# Designing a minibinder for a Vibrio TonB domain protein

The target is a TonB C-terminal domain-containing protein from Vibrio sp. HA2012.

Target sequence: MRPNLDTSPHNLNNRIHMKARITTPLILLCSSIAYADTTPDPVKIQRYMAVYNQIIDRKLDDVSAFKGNACELTVYLTREGHVEYVDMENQGELCRKAFNAVWSINRFPLPADWKIARELTKFRETIRP

Starting binder: MRRRRGRRRLEVTTEITVEDEDGEIYEFEFEFEFEEDDDEEDLKRAASEVIRENKDKLSDSVLWQIYVRLRKFMKKVRKELERLRRQ

Predicted complex (target, then binder):
Amino acid sequence: MRPNLDTSPHNLNNRIHMKARITTPLILLCSSIAYADTTPDPVKIQRYMAVYNQIIDRKLDDVSAFKGNACELTVYLTREGHVEYVDMENQGELCRKAFNAVWSINRFPLPADWKIARELTKFRETIRP
Amino acid sequence: MRRRRGRRRLEVTTEITVEDEDGEIYEFEFEFEFEEDDDEEDLKRAASEVIRENKDKLSDSVLWQIYVRLRKFMKKVRKELERLRRQ
């Protein structure tokens, strides 16, 4: 009997099993009335974007070593302001730090007016130390 | 003759081995199920769900490595979905 004959690759002993089924509900907007009346409040959006920049910056470690570099990221939020997903434009060290900073934020604030809030549930940020 | 049939699904599994900042080795197995018409944003959402569900359990280094590996894996899945759609 040979216990060493098994050359199979090792599987996870403490495996994390995740089954994700993603059905895209492509709910593109069906309200024709909103077309004529939807003007986002750009001043309020800019204020929220400044807050987002500030809270992300507070979560970054010292990034002065990356002066002259940039990391662009896109953040998607739930209706409650929790991070749903993040897309980094590159995999450099500055982007690694930004990724971890964003995922460490419990909630991004959103305005109560959903017509404005929905413009903030997907935002792009550039980190330029 | 109709070429359209019931929607097909792609079931895929990936295994990811990572080393944290203390030298500890973690092995993960992730299973995904996609429909043939899922797009790139659906794939990104699935990968990010892994991060969201584990951000309080795993270190930053491990989460980043999972993200990097799943992003590469999802590019392969997209190619497989495109191949399925051509059949």

All structures and outcomes described here are predicted by computation and have not been checked by experiment.

1. Is the I25E+S61T+R78A variant worth pursuing for binding? Yes, it is predicted to bind better than the starting design, and it becomes the current lead. These binder positions, in the second strand and second helix, make no steady target contact before or after. The binder shifts, ending a like-charge approach between its Arg9 and target Arg21 but losing hydrogen bonds to target Met18 and Tyr76. Relief of repulsion may help, though no single replacement can take the credit.

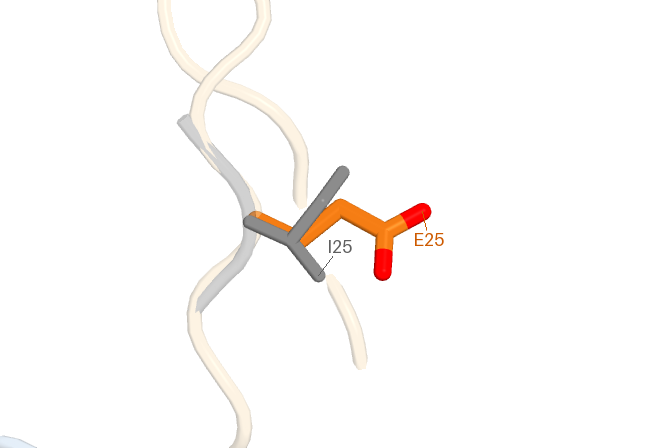
I25E, with the old binder laid onto the new pose and no target residue near enough to draw; close-ups show old side chains in gray, new ones in orange and target residues in blue. Here and below, any dashes link polar atoms that lie close in one sampled model; only those that persist from model to model count as bonds in the text.

2. Does R45E leave the target bound more firmly than the current lead does? No, less firmly, according to the prediction. Arg45, in the binder's first helix, forms a salt bridge with target Glu84 and rests against target Tyr85. Glutamate keeps the tyrosine contact but puts one negative charge beside another, and the binder shifts. Trading attraction for repulsion is the likely cost, and Arg45 stays.

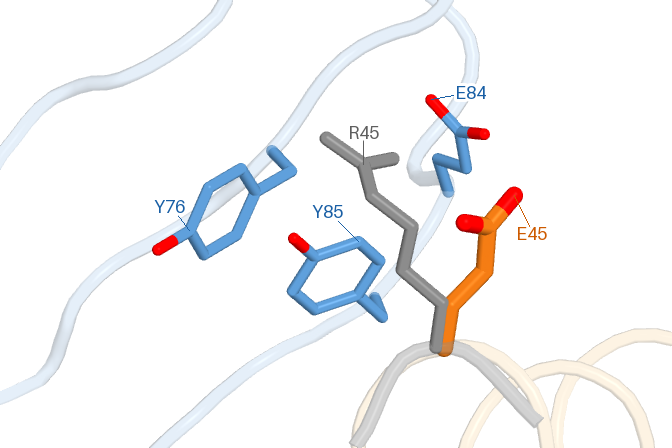
R45E with target Tyr76, Glu84 and Tyr85.

3. Would the E41L+L63E variant bind the target more weakly than the current lead, or more strongly? Far more weakly, the prediction says, and it is dropped. Binder Glu41, in the first helix, lies against target Tyr85 and hydrogen-bonds to it, which a leucine side chain cannot do. Binder Leu63, in the second helix, only grazes target Phe99, and glutamate could bring a charge into greasy surroundings. Either might hurt, but the variant has no reliable placement from which to judge.

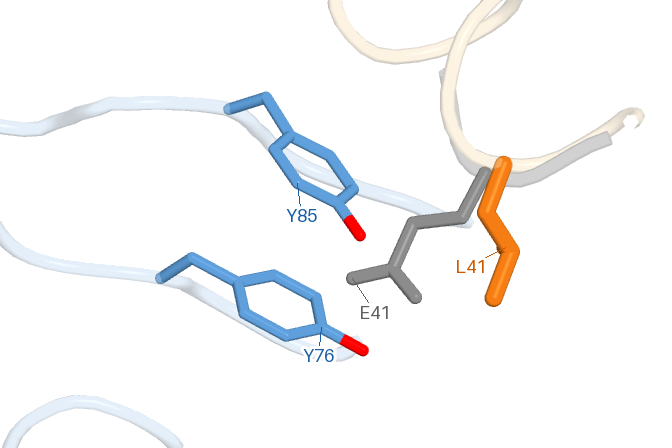
E41L, laid onto the earlier design's pose, with target Tyr76 and Tyr85.

4. Is the D38V variant worth pursuing? Not for binding, which is predicted to be about unchanged. Asp38, in a binder loop, just brushes target Met18, and valine finds no steady partner. The binder moves and its Tyr67 gains a hydrogen bond to the backbone of target Val86, with no apparent net benefit. The current lead stands.

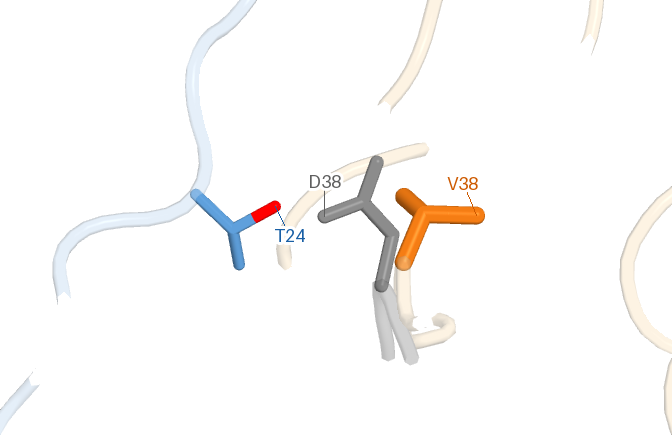
D38V, with the old binder laid onto the new pose, near target Thr24.

5. Does S48D hold the target more firmly than the current lead does? Yes, much more firmly in the prediction, and this variant takes over. Binder Ser48, in the first helix, sits against target Tyr85 and Trp103. Aspartate keeps both contacts and adds a hydrogen bond to the backbone of target Val86, plausibly because its longer, charged side chain can reach an amide at the strand's edge. Binder Tyr67 now bonds to the backbone of target Val86 and Met88, while binder Arg71 gives up its bond to Met88. Binder Arg45 also settles against target Glu84. The replacement seems to anchor both helices on this strand.

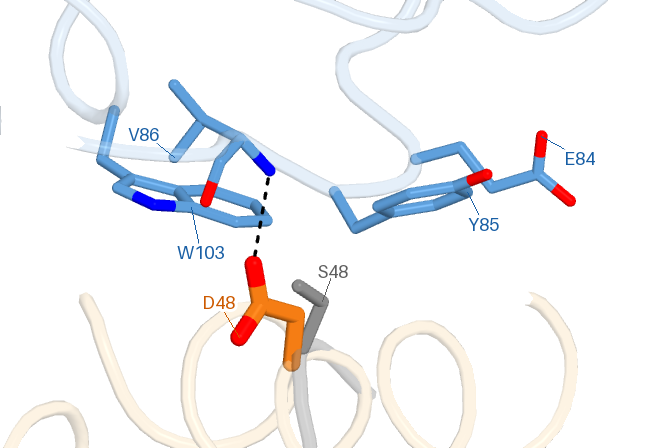
S48D with target Glu84, Tyr85, Val86 and Trp103.

6. Would D37G make binding weaker or stronger? Much weaker, by prediction, so it is set aside. Asp37 lies in a binder loop with no steady target contact, and the glycine variant cannot be placed on the target with confidence. Contacts do not explain the result. Glycine may loosen the loop leading into the first helix, but that is conjecture.

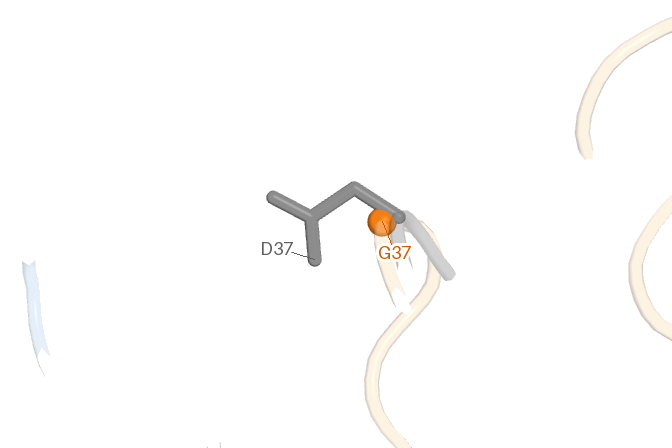
D37G, laid onto the earlier design's pose, with no target residue near enough to draw.

7. Is Y26H+E49A worth pursuing for binding? Yes, it is expected to bind better, and it becomes the current lead. Position 26 is in the binder's second strand and position 49 in its first helix, and neither holds a steady target contact in either form. The binder shifts. Alanine suits helices and might steady the one carrying Asp48, but the contacts offer no explanation, and the replacements are not tested apart.

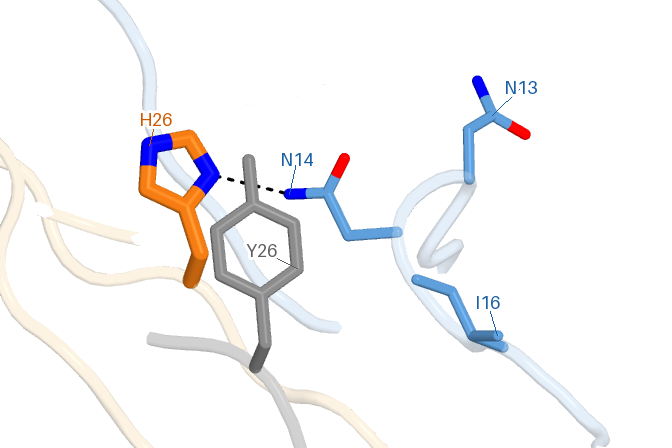
Y26H with target Asn13, Asn14 and Ile16.

8. Does R45E+D48N+K55R leave the target bound more firmly than the current lead does? No, far less firmly in the model, and it is discarded. All three sit in the binder's first helix. Glu45 again faces the like charge of target Glu84. Asn48 keeps the bond to target Val86 but loses touch with target Trp103, while Arg55 lies against that tryptophan and bonds to its backbone, where lysine hardly reached. The binder shifts and gains hydrogen bonds elsewhere, but its Arg71 loses both the salt bridge to target Asp87 and a bond to Val86. Round 2 makes R45E a suspect, though the other replacements may contribute.

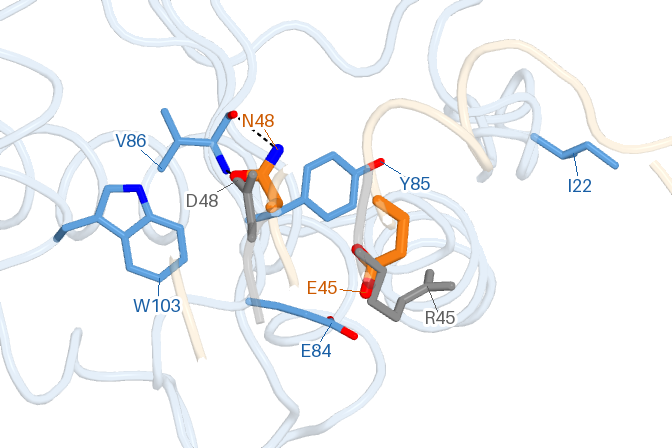
D48N and R45E with target Ile22, Glu84, Tyr85, Val86 and Trp103.

9. Would the R9L+E15I+E24V variant bind more weakly or more strongly? Probably neither, as the predictions are roughly equal. Three charged residues in the binder's strands become hydrophobic, and the binder moves, but none has a steady target contact before or after. Greasy side chains presumably add little without a surface to cover. The current lead is kept.

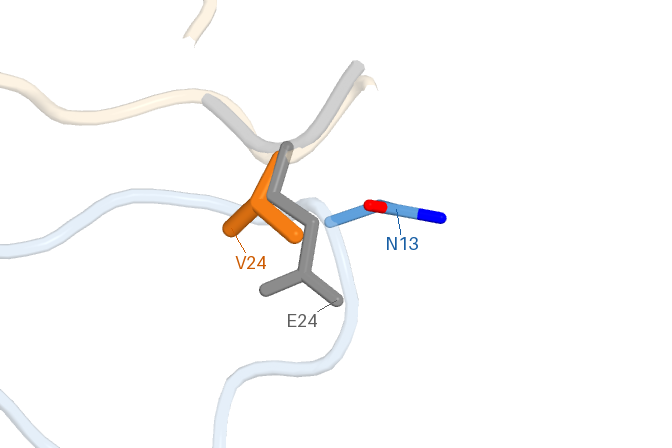
E24V, with the old binder laid onto the new pose, near target Asn13.

10. Is E24H worth pursuing? Not for binding, where the prediction is much the same. Histidine at this position in the binder's second strand finds no lasting partner, just like glutamate and valine, although the binder shifts. The site appears tolerant, and the current lead retains Glu24.

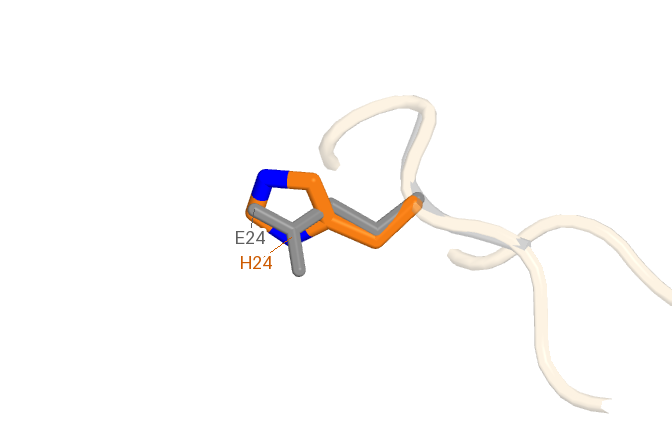
E24H, with the old binder laid onto the new pose and no target residue near enough to draw.

11. Does E27A+E29R+E31S give a firmer hold on the target? No, the computed hold is about as firm, and the current lead stands. In the starting design, binder Glu29 forms a salt bridge with target Arg15, and Glu31 pairs with target Met18 through the backbone. In the current lead, none of these three second-strand positions has a steady contact, and neither do their replacements. That probably explains why even a charge reversal is tolerated.

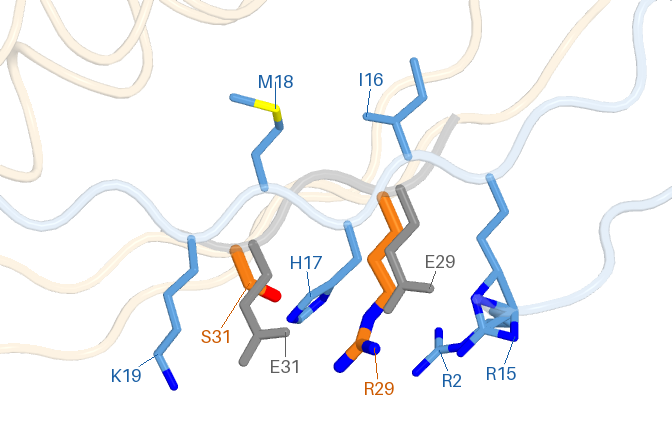
E31S and E29R with target Arg2, Arg15, Ile16, His17, Met18 and Lys19.

12. Would D38A weaken binding or strengthen it? Most likely neither, with predicted binding about level. In the current lead, the binder's loop residue Asp38 has no steady contact, and alanine only skims target Thr24. The binder shifts so that its Glu27 and Glu29 pair through the backbone with target Asn14 and Ile16, and Glu27 forms a salt bridge with target Arg15. These additions bring no evident advantage, and the replacement is not kept.

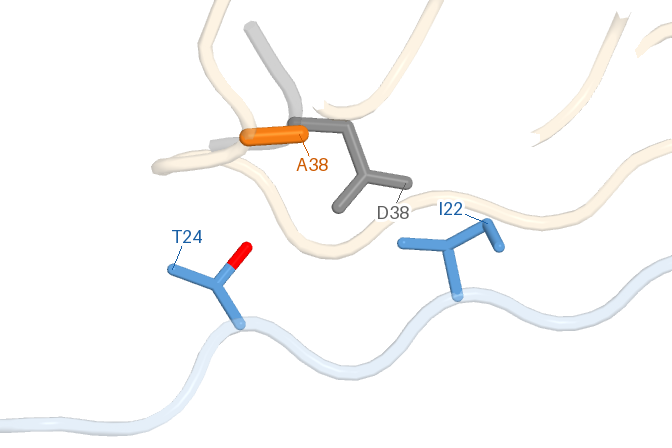
D38A with target Ile22 and Thr24.

13. Is the D42N variant worth pursuing? Not for binding, which again is predicted to change little. Asp42, in the binder's first helix, has no steady partner, whereas asparagine hydrogen-bonds to target Thr24. As the binder shifts, its Glu27 and Glu29 pick up polar contacts with target Arg15, Ile16 and His17. Together with round 12, this suggests that extra bonds to this stretch of the target count for little. The current lead remains.

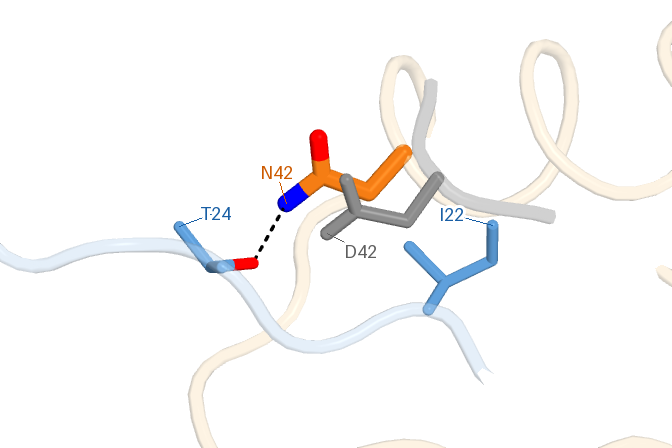
D42N with target Ile22 and Thr24.

14. Does V50I+V68M leave the target bound more firmly? No, much less firmly by prediction, and both replacements are dropped. Position 50, in the binder's first helix, has no steady target contact with either side chain. Val68, in the second helix, rests against Gln91 in a target loop, and so does methionine. The binder shifts, perhaps to accommodate the added bulk, but the contacts neither explain the loss nor single out a cause.

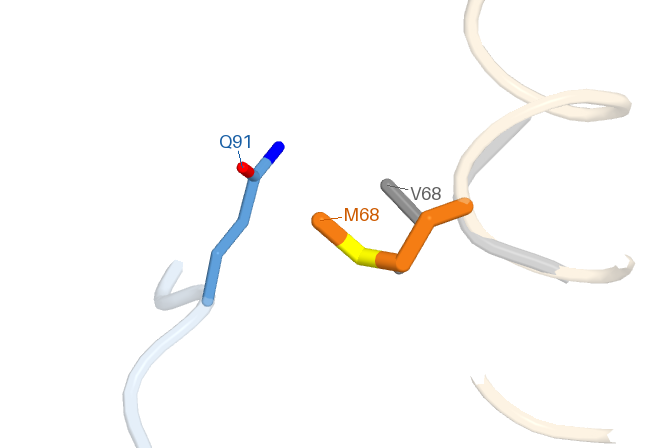
V68M, with the old binder laid onto the new pose, beside target Gln91.

15. Would the R9M+I51Y+E53D variant bind more weakly or more strongly than the current lead? Far more weakly, it is predicted, so it goes no further. Binder positions 9 and 53 make no steady target contact in either form. Ile51, in the first helix, fits against Phe99 and Trp103 on a target helix, and tyrosine keeps both while bonding to target Asn100. The binder shifts, and its Asp60 leaves Asn100 for a salt bridge with target Arg96. Binder Glu41 gains a bond to target Tyr85, but Trp64 loses contact with target Cys95 and Tyr67 its bond to target Val86. The larger ring may crowd the second helix, though I51Y is not tested alone.

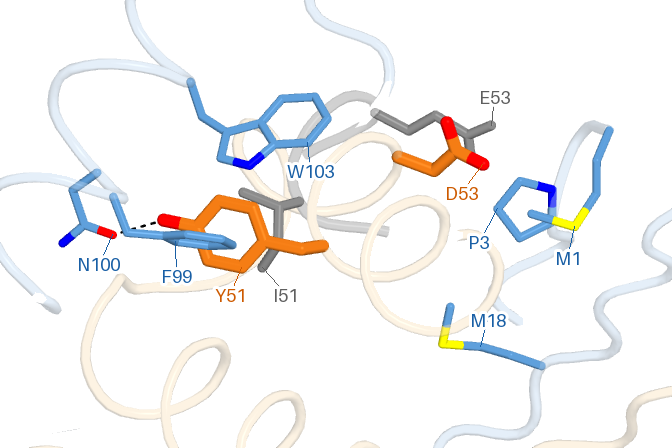
I51Y and E53D with target Met1, Pro3, Met18, Phe99, Asn100 and Trp103.

16. Is E29W+K44G worth pursuing for binding? No, it is predicted to bind far worse and is discarded. Binder Glu29 has no steady target contact, but Lys44, in the first helix, lies along target Tyr85 and Asp87 and forms a salt bridge with the latter. Glycine removes that side chain and tends to destabilize helices, making it the likelier cause. The tryptophan cannot be cleared, however, and the variant yields no dependable complex to inspect.

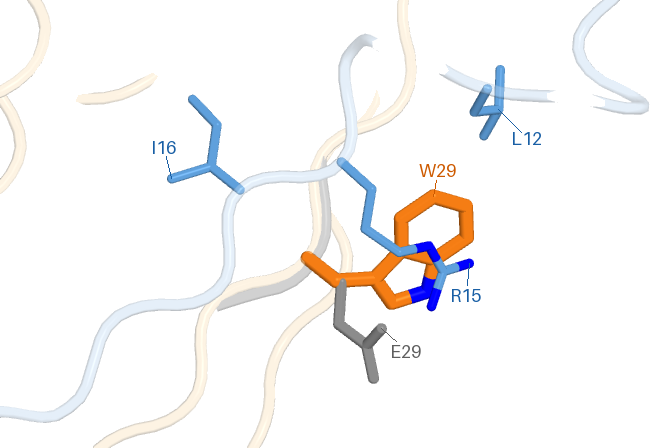
E29W, laid onto the earlier design's pose, with target Leu12, Arg15 and Ile16.

17. Does R9W+A46I+K55S hold the target more firmly than the current lead does? No, far less firmly according to the prediction, and it is not kept. Binder Arg9, in the first strand, and Ala46, in the first helix, have no steady target contacts, while Lys55 only grazes target Trp103. The variant's position on the target is too uncertain to read. Added bulk or a less stable helix could be responsible, but the contacts do not say.

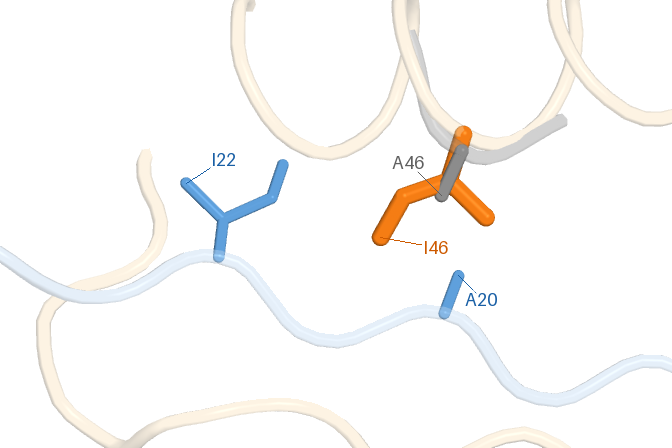
A46I, laid onto the earlier design's pose, with target Ala20 and Ile22.

The best design overall comes from round 7 and carries I25E+Y26H+S48D+E49A+S61T+R78A. It is predicted to bind far better than the starting design, with a confidently modelled interface.

Final binder: MRRRRGRRRLEVTTEITVEDEDGEEHEFEFEFEFEEDDDEEDLKRAADAVIRENKDKLSDTVLWQIYVRLRKFMKKVAKELERLRRQ

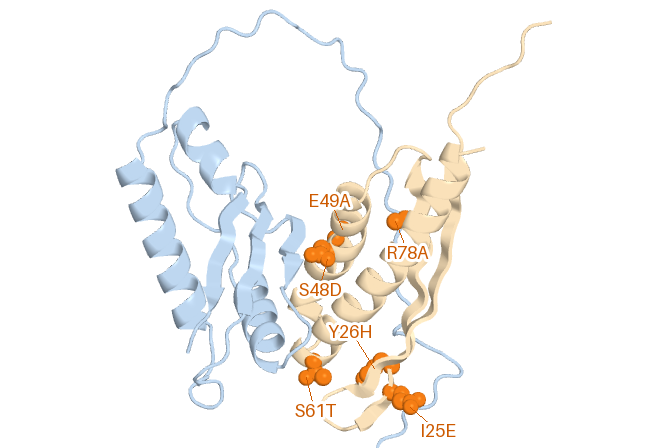
The whole final complex, with the target in pale blue, the binder in pale orange and side chains that differ from the start as orange spheres.

The predictions favor a binder whose two helices grip the target strand from Glu84 to Met88 and the neighboring helix bearing Phe99 and Trp103. Along the strand, they favor matched charges: binder Arg45 opposite target Glu84, and binder Lys44 and Arg71 opposite target Asp87. The strand's backbone takes hydrogen bonds from binder Asp48, Tyr67 and Arg71. Aspartate at position 48, which bonds to target Val86, gives the clearest gain from a single replacement.

Hydrophobic side chains complete the modelled interface. Binder Ile51 meets target Phe99 and Trp103, Tyr67 covers target Met88 and Phe99, and Trp64 spans those two residues along with target Gln91, Cys95 and Arg96. At the margins, binder Arg52, Asp60 and Val68 rest against target Trp103, Asn100 and Gln91, respectively. Positions 52, 60, 64, 67 and 71 are never varied, so their importance is inferred from contacts alone.

The predictions disfavor a negative charge at binder position 45 and glycine at 37. Glycine at 44 and larger side chains at 51 or 68 also call for caution, although they appear only alongside other replacements. Extra contacts with the target between Asn14 and Thr24 bring no clear predicted gain.